Redesigning a nanobody against an Arm DNA-binding domain

Arg42 of the target, on a strand beside Arg44, gives this site its most distinctive feature: a patch of positive charge next to a greasy turn formed by Val63 and Leu64. The target is an Arm DNA-binding domain-containing protein from Campylobacterales, and the sequence used may be one domain of it. Beyond the turn, a helix presents Lys67, Asp68, Glu71, Ile72 and Asn75. Every structure and every binding outcome below was computed from models, not measured at the bench.

Target sequence: MARTIAPLTNIEIKSAKSKEKDYKLFDGGGLFILVVKSGGKRWRLKYRFNNKEKVLSIGTYPVLSLKDAREIRDNYKNLIAKGIDPIEQKK

The binder is a nanobody, numbered sequentially along the chain rather than by an antibody scheme. At the start, its Asp104 formed salt bridges with target Arg42 and Arg44, while Tyr33 and Leu98 covered Val63 and Leu64. Leu103 lay on Ser57 and Ile58, and Ile58 and Leu56 of the binder lay against the helix.

Starting binder: QVQLVEYGGGSVQAGGYLRLSCVASGSTSDIYYMGWYRQAPGKERELVASIFSYGLIIYADSVKGRFTISRDNAKNTVYLQMNSLKPEDTAVYYCAALLPSNLDTAYWGQGTQVTVSS

Structure prediction before any mutation:
């Protein structure tokens, strides 16, 4: 978890344009939005569980707003703190 | 694929109430997320309330305490109980859904008009 990442703003996400390659914009706490080459924006959560780094799909912007994505991140981080792997809970 | 249809829109006086429903049909098992959005003329579409399959509920600050979202899994239907309505709540209300099979694809309804007169 990077401690110096500036939080995203709604303007940054809304105005982000697709590029030649997929790229990420980070909010902190493992939350990022993946801006895909084809123009979509997808929320992802990077986390560690049992010394293994994992990435969880959360959903798509703008159906899920920045506020929504942060609430989901915080909910899943609470599960991780309780020893529950979010990927296994979704199964 | 999923189709969403909103019901329950209409005109009411300020202080009144309405109950919206969003009925999902098609391959609707275990919908991950359903949310209500609204768009007033000249404004951007905004989240009103949302509910996740695992029970998380999120409200916009502007509707907290006045609106309640609920879900009937047996009917694949999500409700929005709208109490203490204000003229500022006037908008087209849309339902959206995300399915666990593809969280990167959103499904939207056609919308239902809510008009609140003073």

1. The first design carried phenylalanine in place of Tyr54, asparagine in place of Ile58 and proline in place of Leu103. Computationally, it bound favorably compared with the parent sequence, so all these mutations were carried forward. Tyr54 had packed on target Tyr76, whereas Phe54 only grazed Ile72. Ile58 had packed on Asp68 and Glu71; Asn58 hydrogen-bonded to both. Pro103 kept Leu103's contacts with Ser57 and Ile58 and its backbone hydrogen bond with Thr60. A polar side chain probably suits the acidic pair better than isoleucine, though the mutations were not separated.

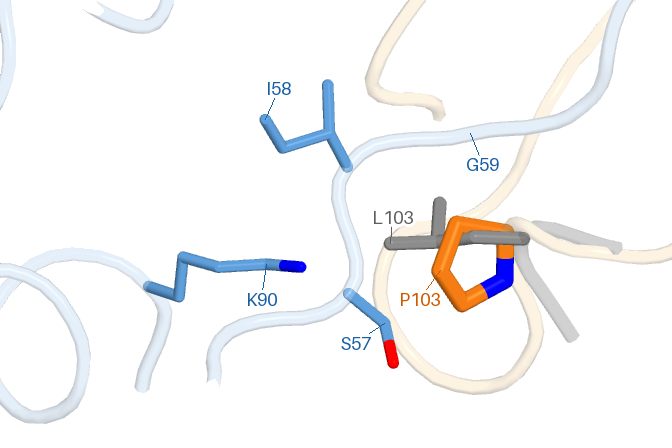
Proline in place of Leu103 near target Ser57, Ile58, Gly59 and Lys90, with the old side chain in gray, the new one in orange and target residues in blue. Dashes in these pictures mark polar contacts in a single prediction; only those that persist from model to model count as bonds in the text.

2. Consider tryptophan in place of Tyr32, threonine in place of Tyr33, glutamate in place of Phe52 and isoleucine in place of Phe54, a combination predicted to worsen binding greatly. The parent sequence was kept. There, Tyr32 hydrogen-bonded to the backbone of Ile58, Tyr33 held the Val63 and Leu64 turn, Phe52 packed on Leu64, Asp68 and Ile72, and Phe54 touched Ile72 lightly. The model settled on no reliable arrangement for the variant, so its new contacts cannot be read. One likely problem is Glu52, which would bring negative charge towards Asp68.

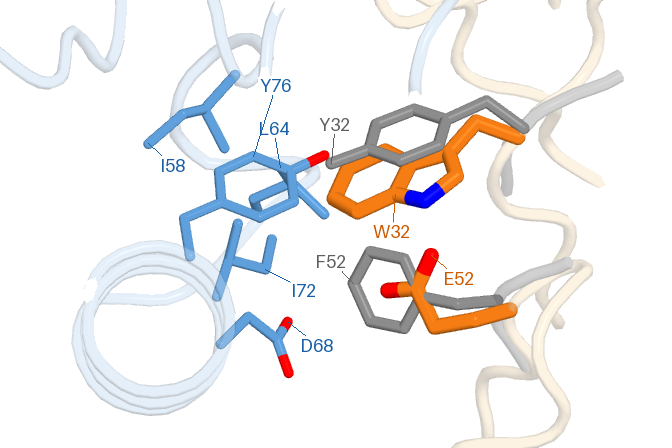
Tryptophan in place of Tyr32 and glutamate in place of Phe52, laid onto the earlier design's pose near target Ile58, Leu64, Asp68, Ile72 and Tyr76.

3. The next design had a single mutation, leucine in place of Asp104. Its predicted effect on binding was detrimental, and Asp104 stayed. The aspartate had packed on Arg42 and formed salt bridges with Arg42 and Arg44; Leu104 packed on Arg42 and Thr60 instead. Tyr33 and Ser50 gained hydrogen bonds to Asp68, but Tyr33 lost its packing on Val63, Phe52 its packing on Leu64 and Asn58 its hydrogen bond to Glu71. The simplest inference is that an uncharged side chain cannot answer the two arginines.

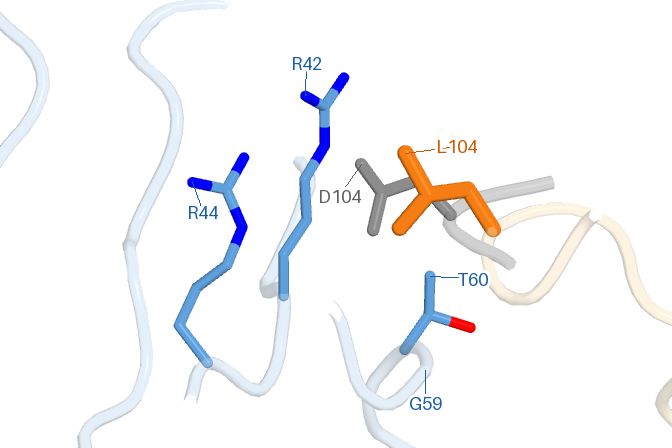
Leucine in place of Asp104 near target Arg42, Arg44, Gly59 and Thr60.

4. Lysine in place of Leu56, phenylalanine in place of Leu98 and serine in place of Asp104 came together in this design. It was predicted to bind the target far more loosely, and the parent sequence stood. Lys56 still packed on Glu71, and Phe98 spread over Gly59, Thr60, Val63 and Leu64. Ser104, however, made only slight contact with Arg42 and Thr60, with no salt bridge. Nearby, Tyr33 lost both its packing on Val63 and its hydrogen bond to that residue's backbone. Losing the acid at 104 probably contributed, as serine carries no charge.

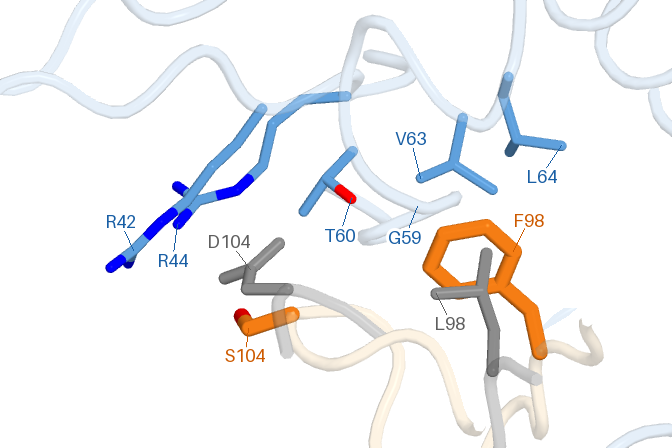
Phenylalanine in place of Leu98 and serine in place of Asp104 near target Arg42, Arg44, Gly59, Thr60, Val63 and Leu64.

5. Here asparagine replaced Tyr33, valine replaced Phe52, leucine replaced Phe54 and proline replaced Leu98. Judged against the parent sequence, the predicted effect on binding was a large reduction, and none of the mutations was kept. The parent's Tyr33 and Leu98 both packed on Val63 and Leu64, while Phe52 reached Leu64, Asp68 and Ile72. No trustworthy placement emerged for the replacements. Asn33 is a plausible contributor, being smaller and more polar than the aromatic ring that covered the greasy turn.

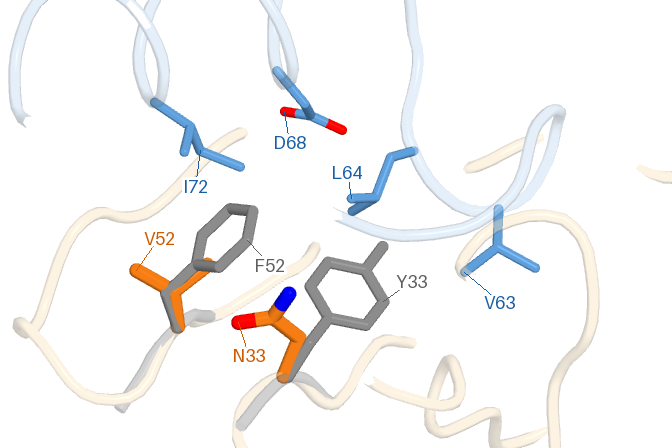
Valine in place of Phe52 and asparagine in place of Tyr33, laid onto the earlier design's pose near target Val63, Leu64, Asp68 and Ile72.

6. Alanine in place of Pro100 was the only mutation in the next design. The computed verdict was an improved binder, and Ala100 joined the parent sequence. The local contacts hardly changed: proline had brushed target Lys90, and so did alanine. Elsewhere, Tyr32 now also packed on Ile58. Because the mutation stood alone, the predicted gain belongs to it, but these contacts do not really explain it.

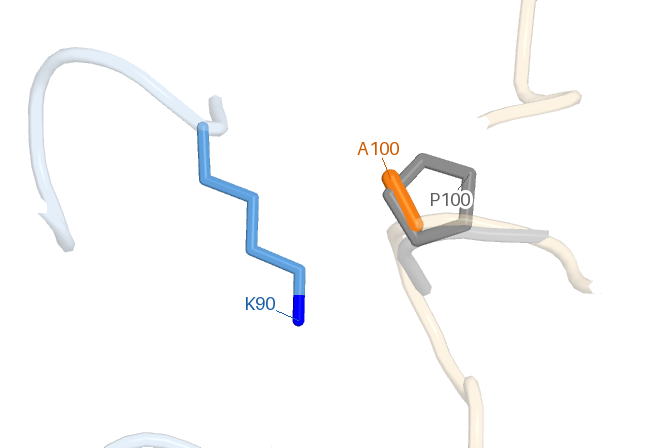
Alanine in place of Pro100 near target Lys90.

7. This design tested isoleucine in place of Pro103, again alone. Computationally, it bound unfavorably compared with the parent sequence, and Pro103 remained. Proline had packed on Ser57 and Ile58 and shared a backbone hydrogen bond with Thr60. Ile103 packed on Ile58 and Gly59, losing both Ser57 and the hydrogen bond. Since isoleucine is itself hydrophobic, greasiness alone was evidently not enough at this position in the model.

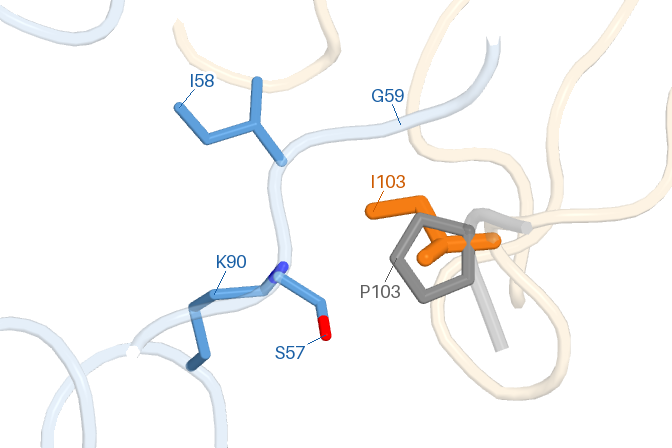
Isoleucine in place of Pro103 near target Ser57, Ile58, Gly59 and Lys90.

8. Consider glutamate in place of Tyr33, phenylalanine in place of Tyr59, serine in place of Leu98 and asparagine in place of Asp104. Together they were predicted to worsen binding severely, and the parent sequence was unchanged. It had Tyr33 and Leu98 on the Val63 and Leu64 turn, Asp104 bridged to Arg42 and Arg44, and Tyr59 lightly touching Lys67. The variant's own interface could not be modelled with confidence. Asn104 is close to aspartate in size but lacks its charge, which may have weakened the hold on the arginines.

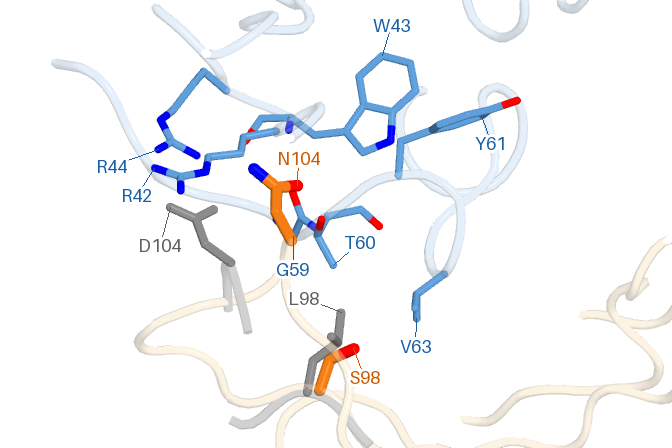
Asparagine in place of Asp104 and serine in place of Leu98, laid onto the earlier design's pose near target Arg42, Trp43, Arg44, Gly59, Thr60, Tyr61 and Val63.

9. Phenylalanine in place of Leu56, phenylalanine in place of Ala100 and glycine in place of Pro103 made up the next design. The predicted effect on binding was detrimental, so the parent sequence carried on. Phe56 made less of Glu71 than Leu56 had, while Phe100 packed on Lys90, which Ala100 had only brushed. Gly103 kept the backbone hydrogen bond with Thr60 but lost the packing on Ser57 and Ile58, presumably because it has no side chain to offer. Tyr33 and Ser50 gained hydrogen bonds to Asp68, yet Asn58 lost its bond to Glu71.

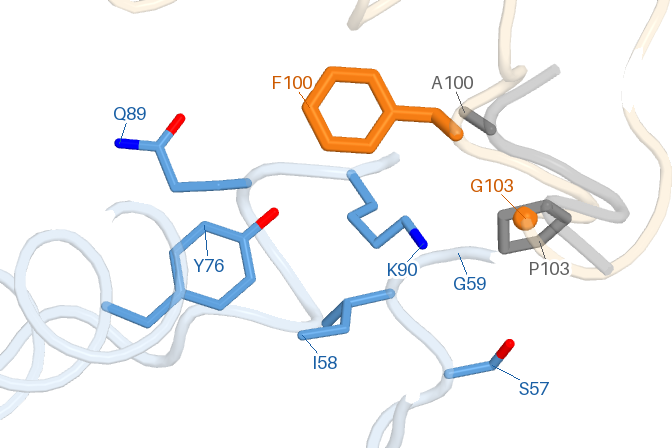
Glycine in place of Pro103 and phenylalanine in place of Ala100 near target Ser57, Ile58, Gly59, Tyr76, Gln89 and Lys90.

10. This design placed arginine in place of Ser50, arginine in place of Leu56 and glycine in place of Ala106. It was predicted to bind the target more loosely, and all three positions kept their parent residues. On paper the new contacts look attractive: Arg50 formed salt bridges with Asp68 and Glu71, and Arg56 formed one with Glu71. Gly106 touched Thr60 and Val63 as lightly as Ala106 had. Against that, Asn58 lost its hydrogen bond to Asp68 and Tyr32 its packing on Ile58. The contacts do not settle why the added charge pairs failed to help in the model.

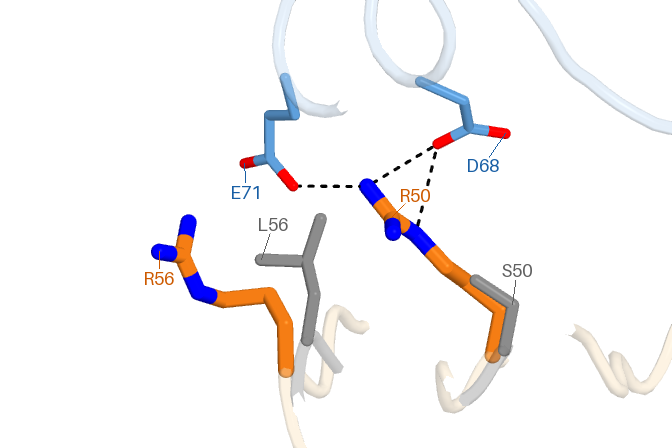
Arginine in place of Ser50 and arginine in place of Leu56 near target Asp68 and Glu71.

11. Phenylalanine in place of Tyr33, valine in place of Met34, threonine in place of Phe52 and glutamate in place of Asp104 were combined next. Judged against the parent sequence, the predicted effect on binding was an improvement, and all were carried forward. Phe33 gave up the hydrogen bond to the backbone of Val63 but kept its packing on Val63 and Leu64 and added Asp68. Thr52 kept Ile72 and lost Leu64; neither Met34 nor Val34 touched the target steadily. Glu104 retained both arginine salt bridges and added packing and a hydrogen bond to Ser57, perhaps because it is longer than aspartate. No single mutation can claim the gain.

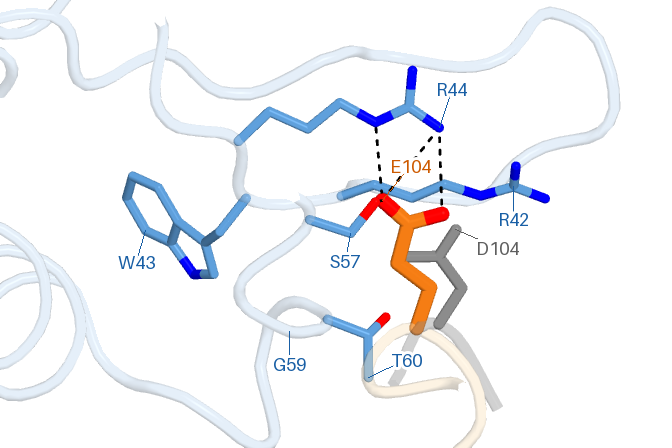
Glutamate in place of Asp104 near target Arg42, Trp43, Arg44, Ser57, Gly59 and Thr60.

12. The new parent sequence was then given alanine in place of Phe33, threonine in place of Asn58, tyrosine in place of Leu98 and tryptophan in place of Glu104. The computed verdict was an impaired binder, and none was retained. The whole pose shifted. Ala33 kept only Val63, Thr58 traded Lys67 and Glu71 for Ser65, and Tyr98 exchanged Leu64 for Thr60. Trp104 packed broadly over Arg42, Ser57, Gly59 and Thr60 but lost the salt bridges. Tryptophan's bulk probably could not replace glutamate's charge beside the arginines.

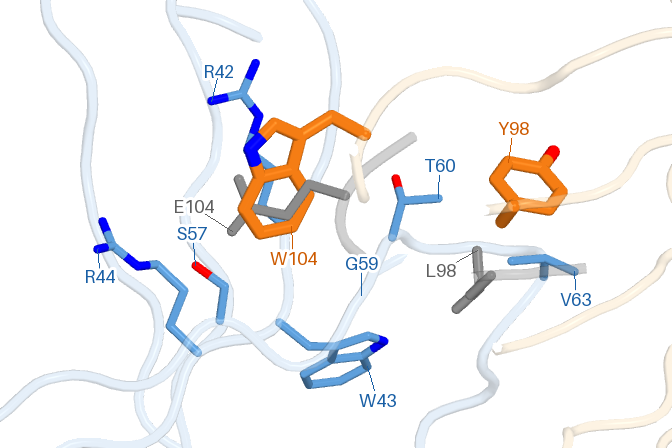
Tryptophan in place of Glu104 and tyrosine in place of Leu98 near target Arg42, Trp43, Arg44, Ser57, Gly59, Thr60 and Val63.

13. Serine in place of Asp30, leucine in place of Phe33, leucine in place of Pro103 and aspartate in place of Glu104 followed. Computationally, this design bound unfavorably compared with the parent sequence, which was kept. Position 30 made no steady contact either way. Leu33 only skimmed Val63, Leu64 and Asp68, where Phe33 had packed firmly. Leu103 regained the backbone hydrogen bond with Thr60, and Asp104 kept the arginine salt bridges but not the contacts with Ser57. Leucine's lack of an aromatic ring may explain the thinner cover at 33.

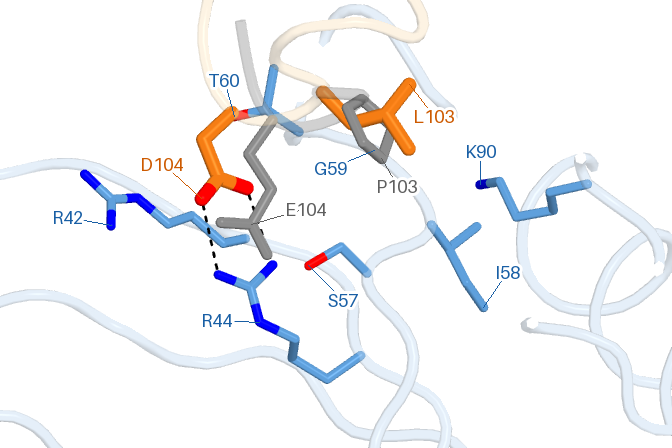
Aspartate in place of Glu104 and leucine in place of Pro103 near target Arg42, Arg44, Ser57, Ile58, Gly59, Thr60 and Lys90.

14. Consider tyrosine in place of Ser50, a lone mutation that was predicted to worsen binding. Ser50 therefore stayed. The serine had hydrogen-bonded to Asp68; Tyr50 packed on Asp68 and hydrogen-bonded to Glu71. Its neighbors paid for this, with Phe33 losing its packing on Val63 and Asp68, and Thr52 its packing on Ile72. The larger side chain probably disturbed residues that a small serine leaves in place.

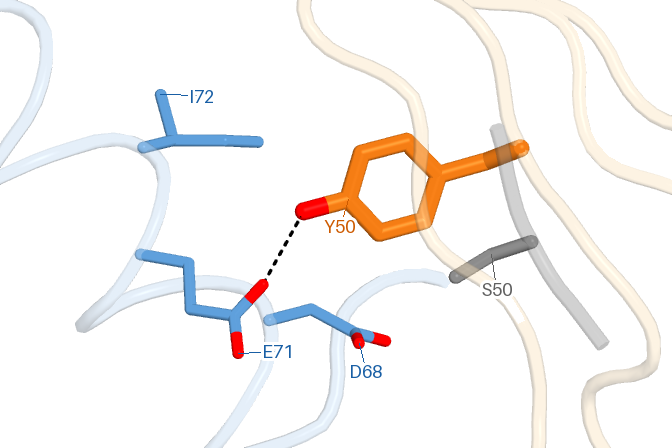
Tyrosine in place of Ser50 near target Asp68, Glu71 and Ile72.

15. Leucine in place of Phe33, glycine in place of Ser50 and tyrosine in place of Leu98 were tried together. The predicted effect on binding was strongly detrimental, and the parent sequence held. In it, Phe33 and Leu98 covered Val63 and Leu64, and Ser50 hydrogen-bonded to Asp68. The model gave no dependable view of how the variant would sit. Glycine has no side chain with which to replace serine's hydrogen bond, a likely but unproven part of the loss.

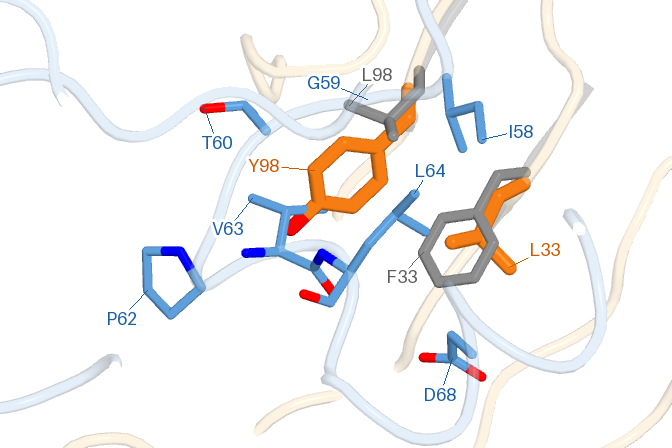
Leucine in place of Phe33 and tyrosine in place of Leu98, laid onto the earlier design's pose near target Ile58, Gly59, Thr60, Pro62, Val63, Leu64 and Asp68.

16. This design had leucine in place of Phe33, arginine in place of Leu56 and valine in place of Leu98. It was predicted to bind the target more loosely, and no mutation was carried forward. Leu33 kept Leu64 and Asp68 but lost Val63, as did Val98, which kept only Leu64. Arg56 still packed on Glu71 and added a salt bridge. Farther off, binder Glu44 lost its salt bridge with Lys14. The smaller side chains at 33 and 98 probably left the greasy turn less well covered.

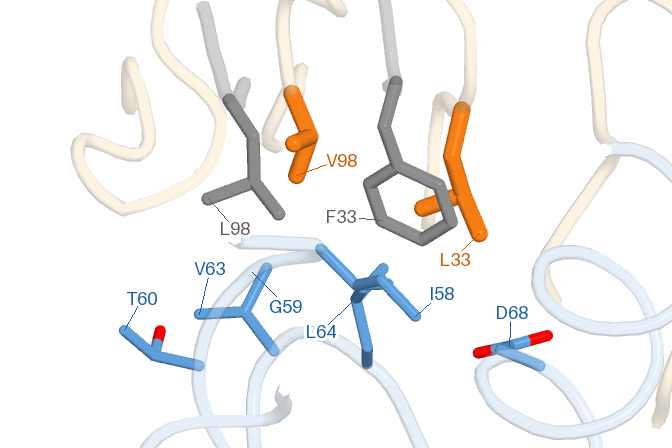
Leucine in place of Phe33 and valine in place of Leu98 near target Ile58, Gly59, Thr60, Val63, Leu64 and Asp68.

17. Asparagine in place of Phe33, isoleucine in place of Leu56, serine in place of Asn58 and glutamate in place of Pro103 formed the next design. Judged against the parent sequence, the predicted effect on binding was a large reduction, so the parent residues remained. Phe33 had covered Val63, Leu64 and Asp68; Leu56 had packed on Glu71; Asn58 had hydrogen-bonded to Lys67, Asp68 and Glu71; and Pro103 had lain on Ser57 and Ile58. What replaced these contacts is unclear, because the modelled pose was unreliable. Polar Asn33 was probably a poor match for the hydrophobic turn.

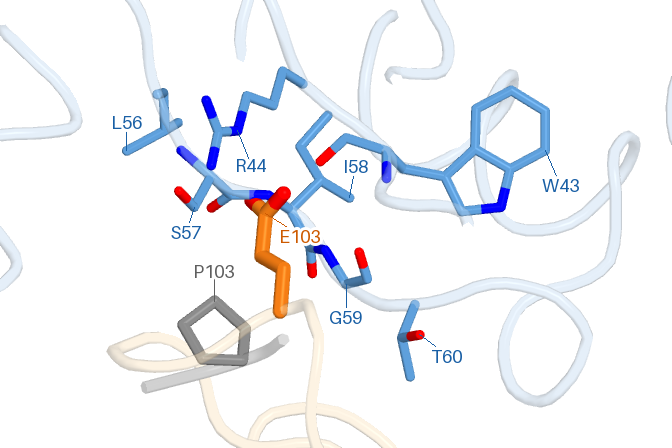
Glutamate in place of Pro103, laid onto the earlier design's pose near target Trp43, Arg44, Leu56, Ser57, Ile58, Gly59 and Thr60.

18. Arginine in place of Thr52, isoleucine in place of Leu56 and serine in place of Asn58 were then introduced. The computed verdict was an impaired binder, and the parent sequence was retained. Arg52 kept its packing on Ile72 and gained a hydrogen bond to Asn75. Ile56 lost Glu71 and merely touched Asn75, while Ser58 was left with faint contacts to Lys67, Asp68 and Glu71 in place of hydrogen bonds. Serine is shorter than asparagine, which may be why it engaged the helix less.

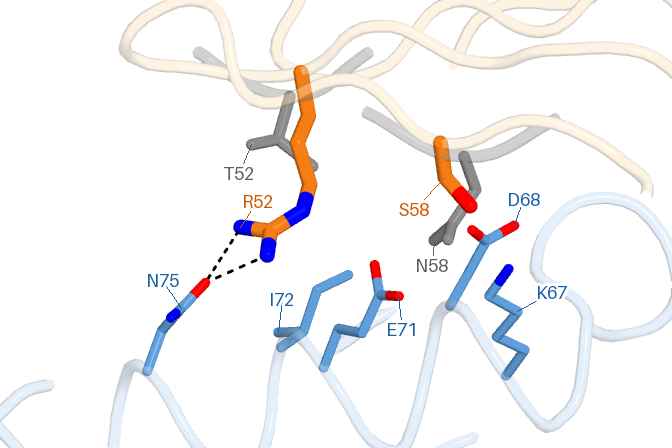
Serine in place of Asn58 and arginine in place of Thr52 near target Lys67, Asp68, Glu71, Ile72 and Asn75.

19. The last design put isoleucine in place of Asn58, leucine in place of Pro103 and aspartate in place of Glu104, restoring the starting residues at these positions. Computationally, it bound far less favorably than the parent sequence, and the mutations were dropped. Ile58 packed on Lys67, Asp68 and Glu71 but lost every hydrogen bond to them. Leu103 regained its backbone bond with Thr60, and Asp104 kept the arginine salt bridges without Ser57. Isoleucine, being nonpolar, probably served the charged helix poorly, although the mutations were not separated.

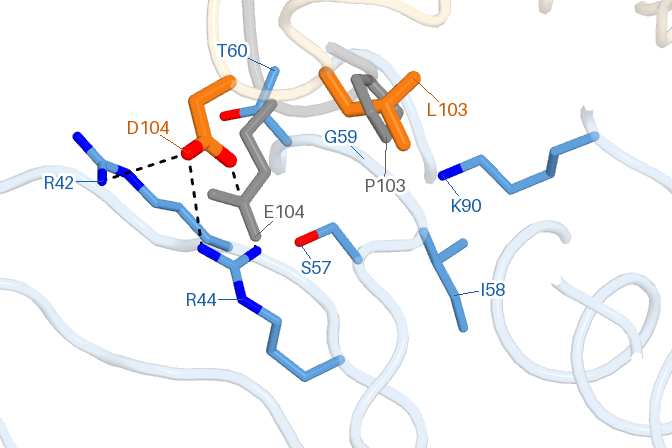
Aspartate in place of Glu104 and leucine in place of Pro103 near target Arg42, Arg44, Ser57, Ile58, Gly59, Thr60 and Lys90.

The best design overall was the eleventh, predicted to bind far better than the starting binder through a confidently modelled interface. It differs from the start by Phe33, Val34, Thr52, Phe54, Asn58, Ala100, Pro103 and Glu104.

Final binder: QVQLVEYGGGSVQAGGYLRLSCVASGSTSDIYFVGWYRQAPGKERELVASITSFGLINYADSVKGRFTISRDNAKNTVYLQMNSLKPEDTAVYYCAALLASNPETAYWGQGTQVTVSS

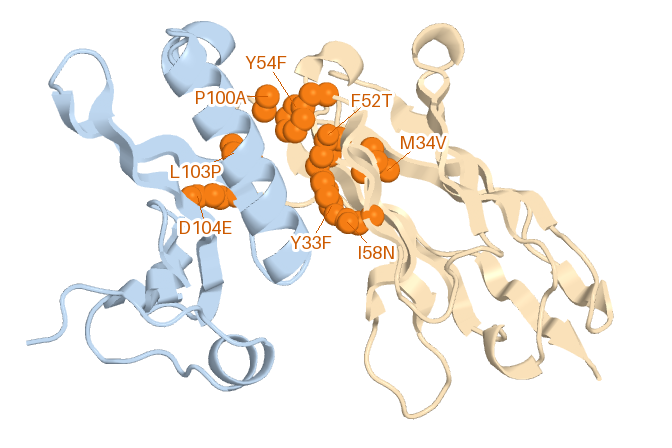
The whole final complex, with the target in pale blue, the binder in pale orange and the side chains that differ from the start as orange spheres.

What this target wants from a binder, as far as the predictions go, is first an acid at position 104 to meet Arg42 and Arg44. Leucine alone there was predicted to weaken binding, and the other uncharged replacements fared no better in combination. Glutamate appears in the best design, but its advantage over aspartate was never isolated.

Against Val63 and Leu64, the predictions favor an aromatic residue at 33, with phenylalanine in the best design, and leucine at 98. Smaller or polar replacements at 33 all sat in designs predicted to be worse, as did every replacement of Leu98, though always alongside other mutations. Proline at 103 is favored over isoleucine by a direct comparison, and over glycine, leucine and glutamate only in mixed designs.

Facing the helix, asparagine at 58 is favored for its hydrogen bonds to Lys67, Asp68 and Glu71, and leucine at 56 for its packing on Glu71, again with the doubt that comes from combined mutations. Position 50 seems to want a small polar residue: tyrosine alone was predicted to hurt. Alanine at 100 is favored over proline, for reasons the contacts leave open.

The things to avoid are losing the negative charge at 104, stripping the cover from the hydrophobic turn, and crowding position 50. Adding arginines to chase Asp68 and Glu71 is also doubtful, since the designs that gained those salt bridges were still predicted to bind less well.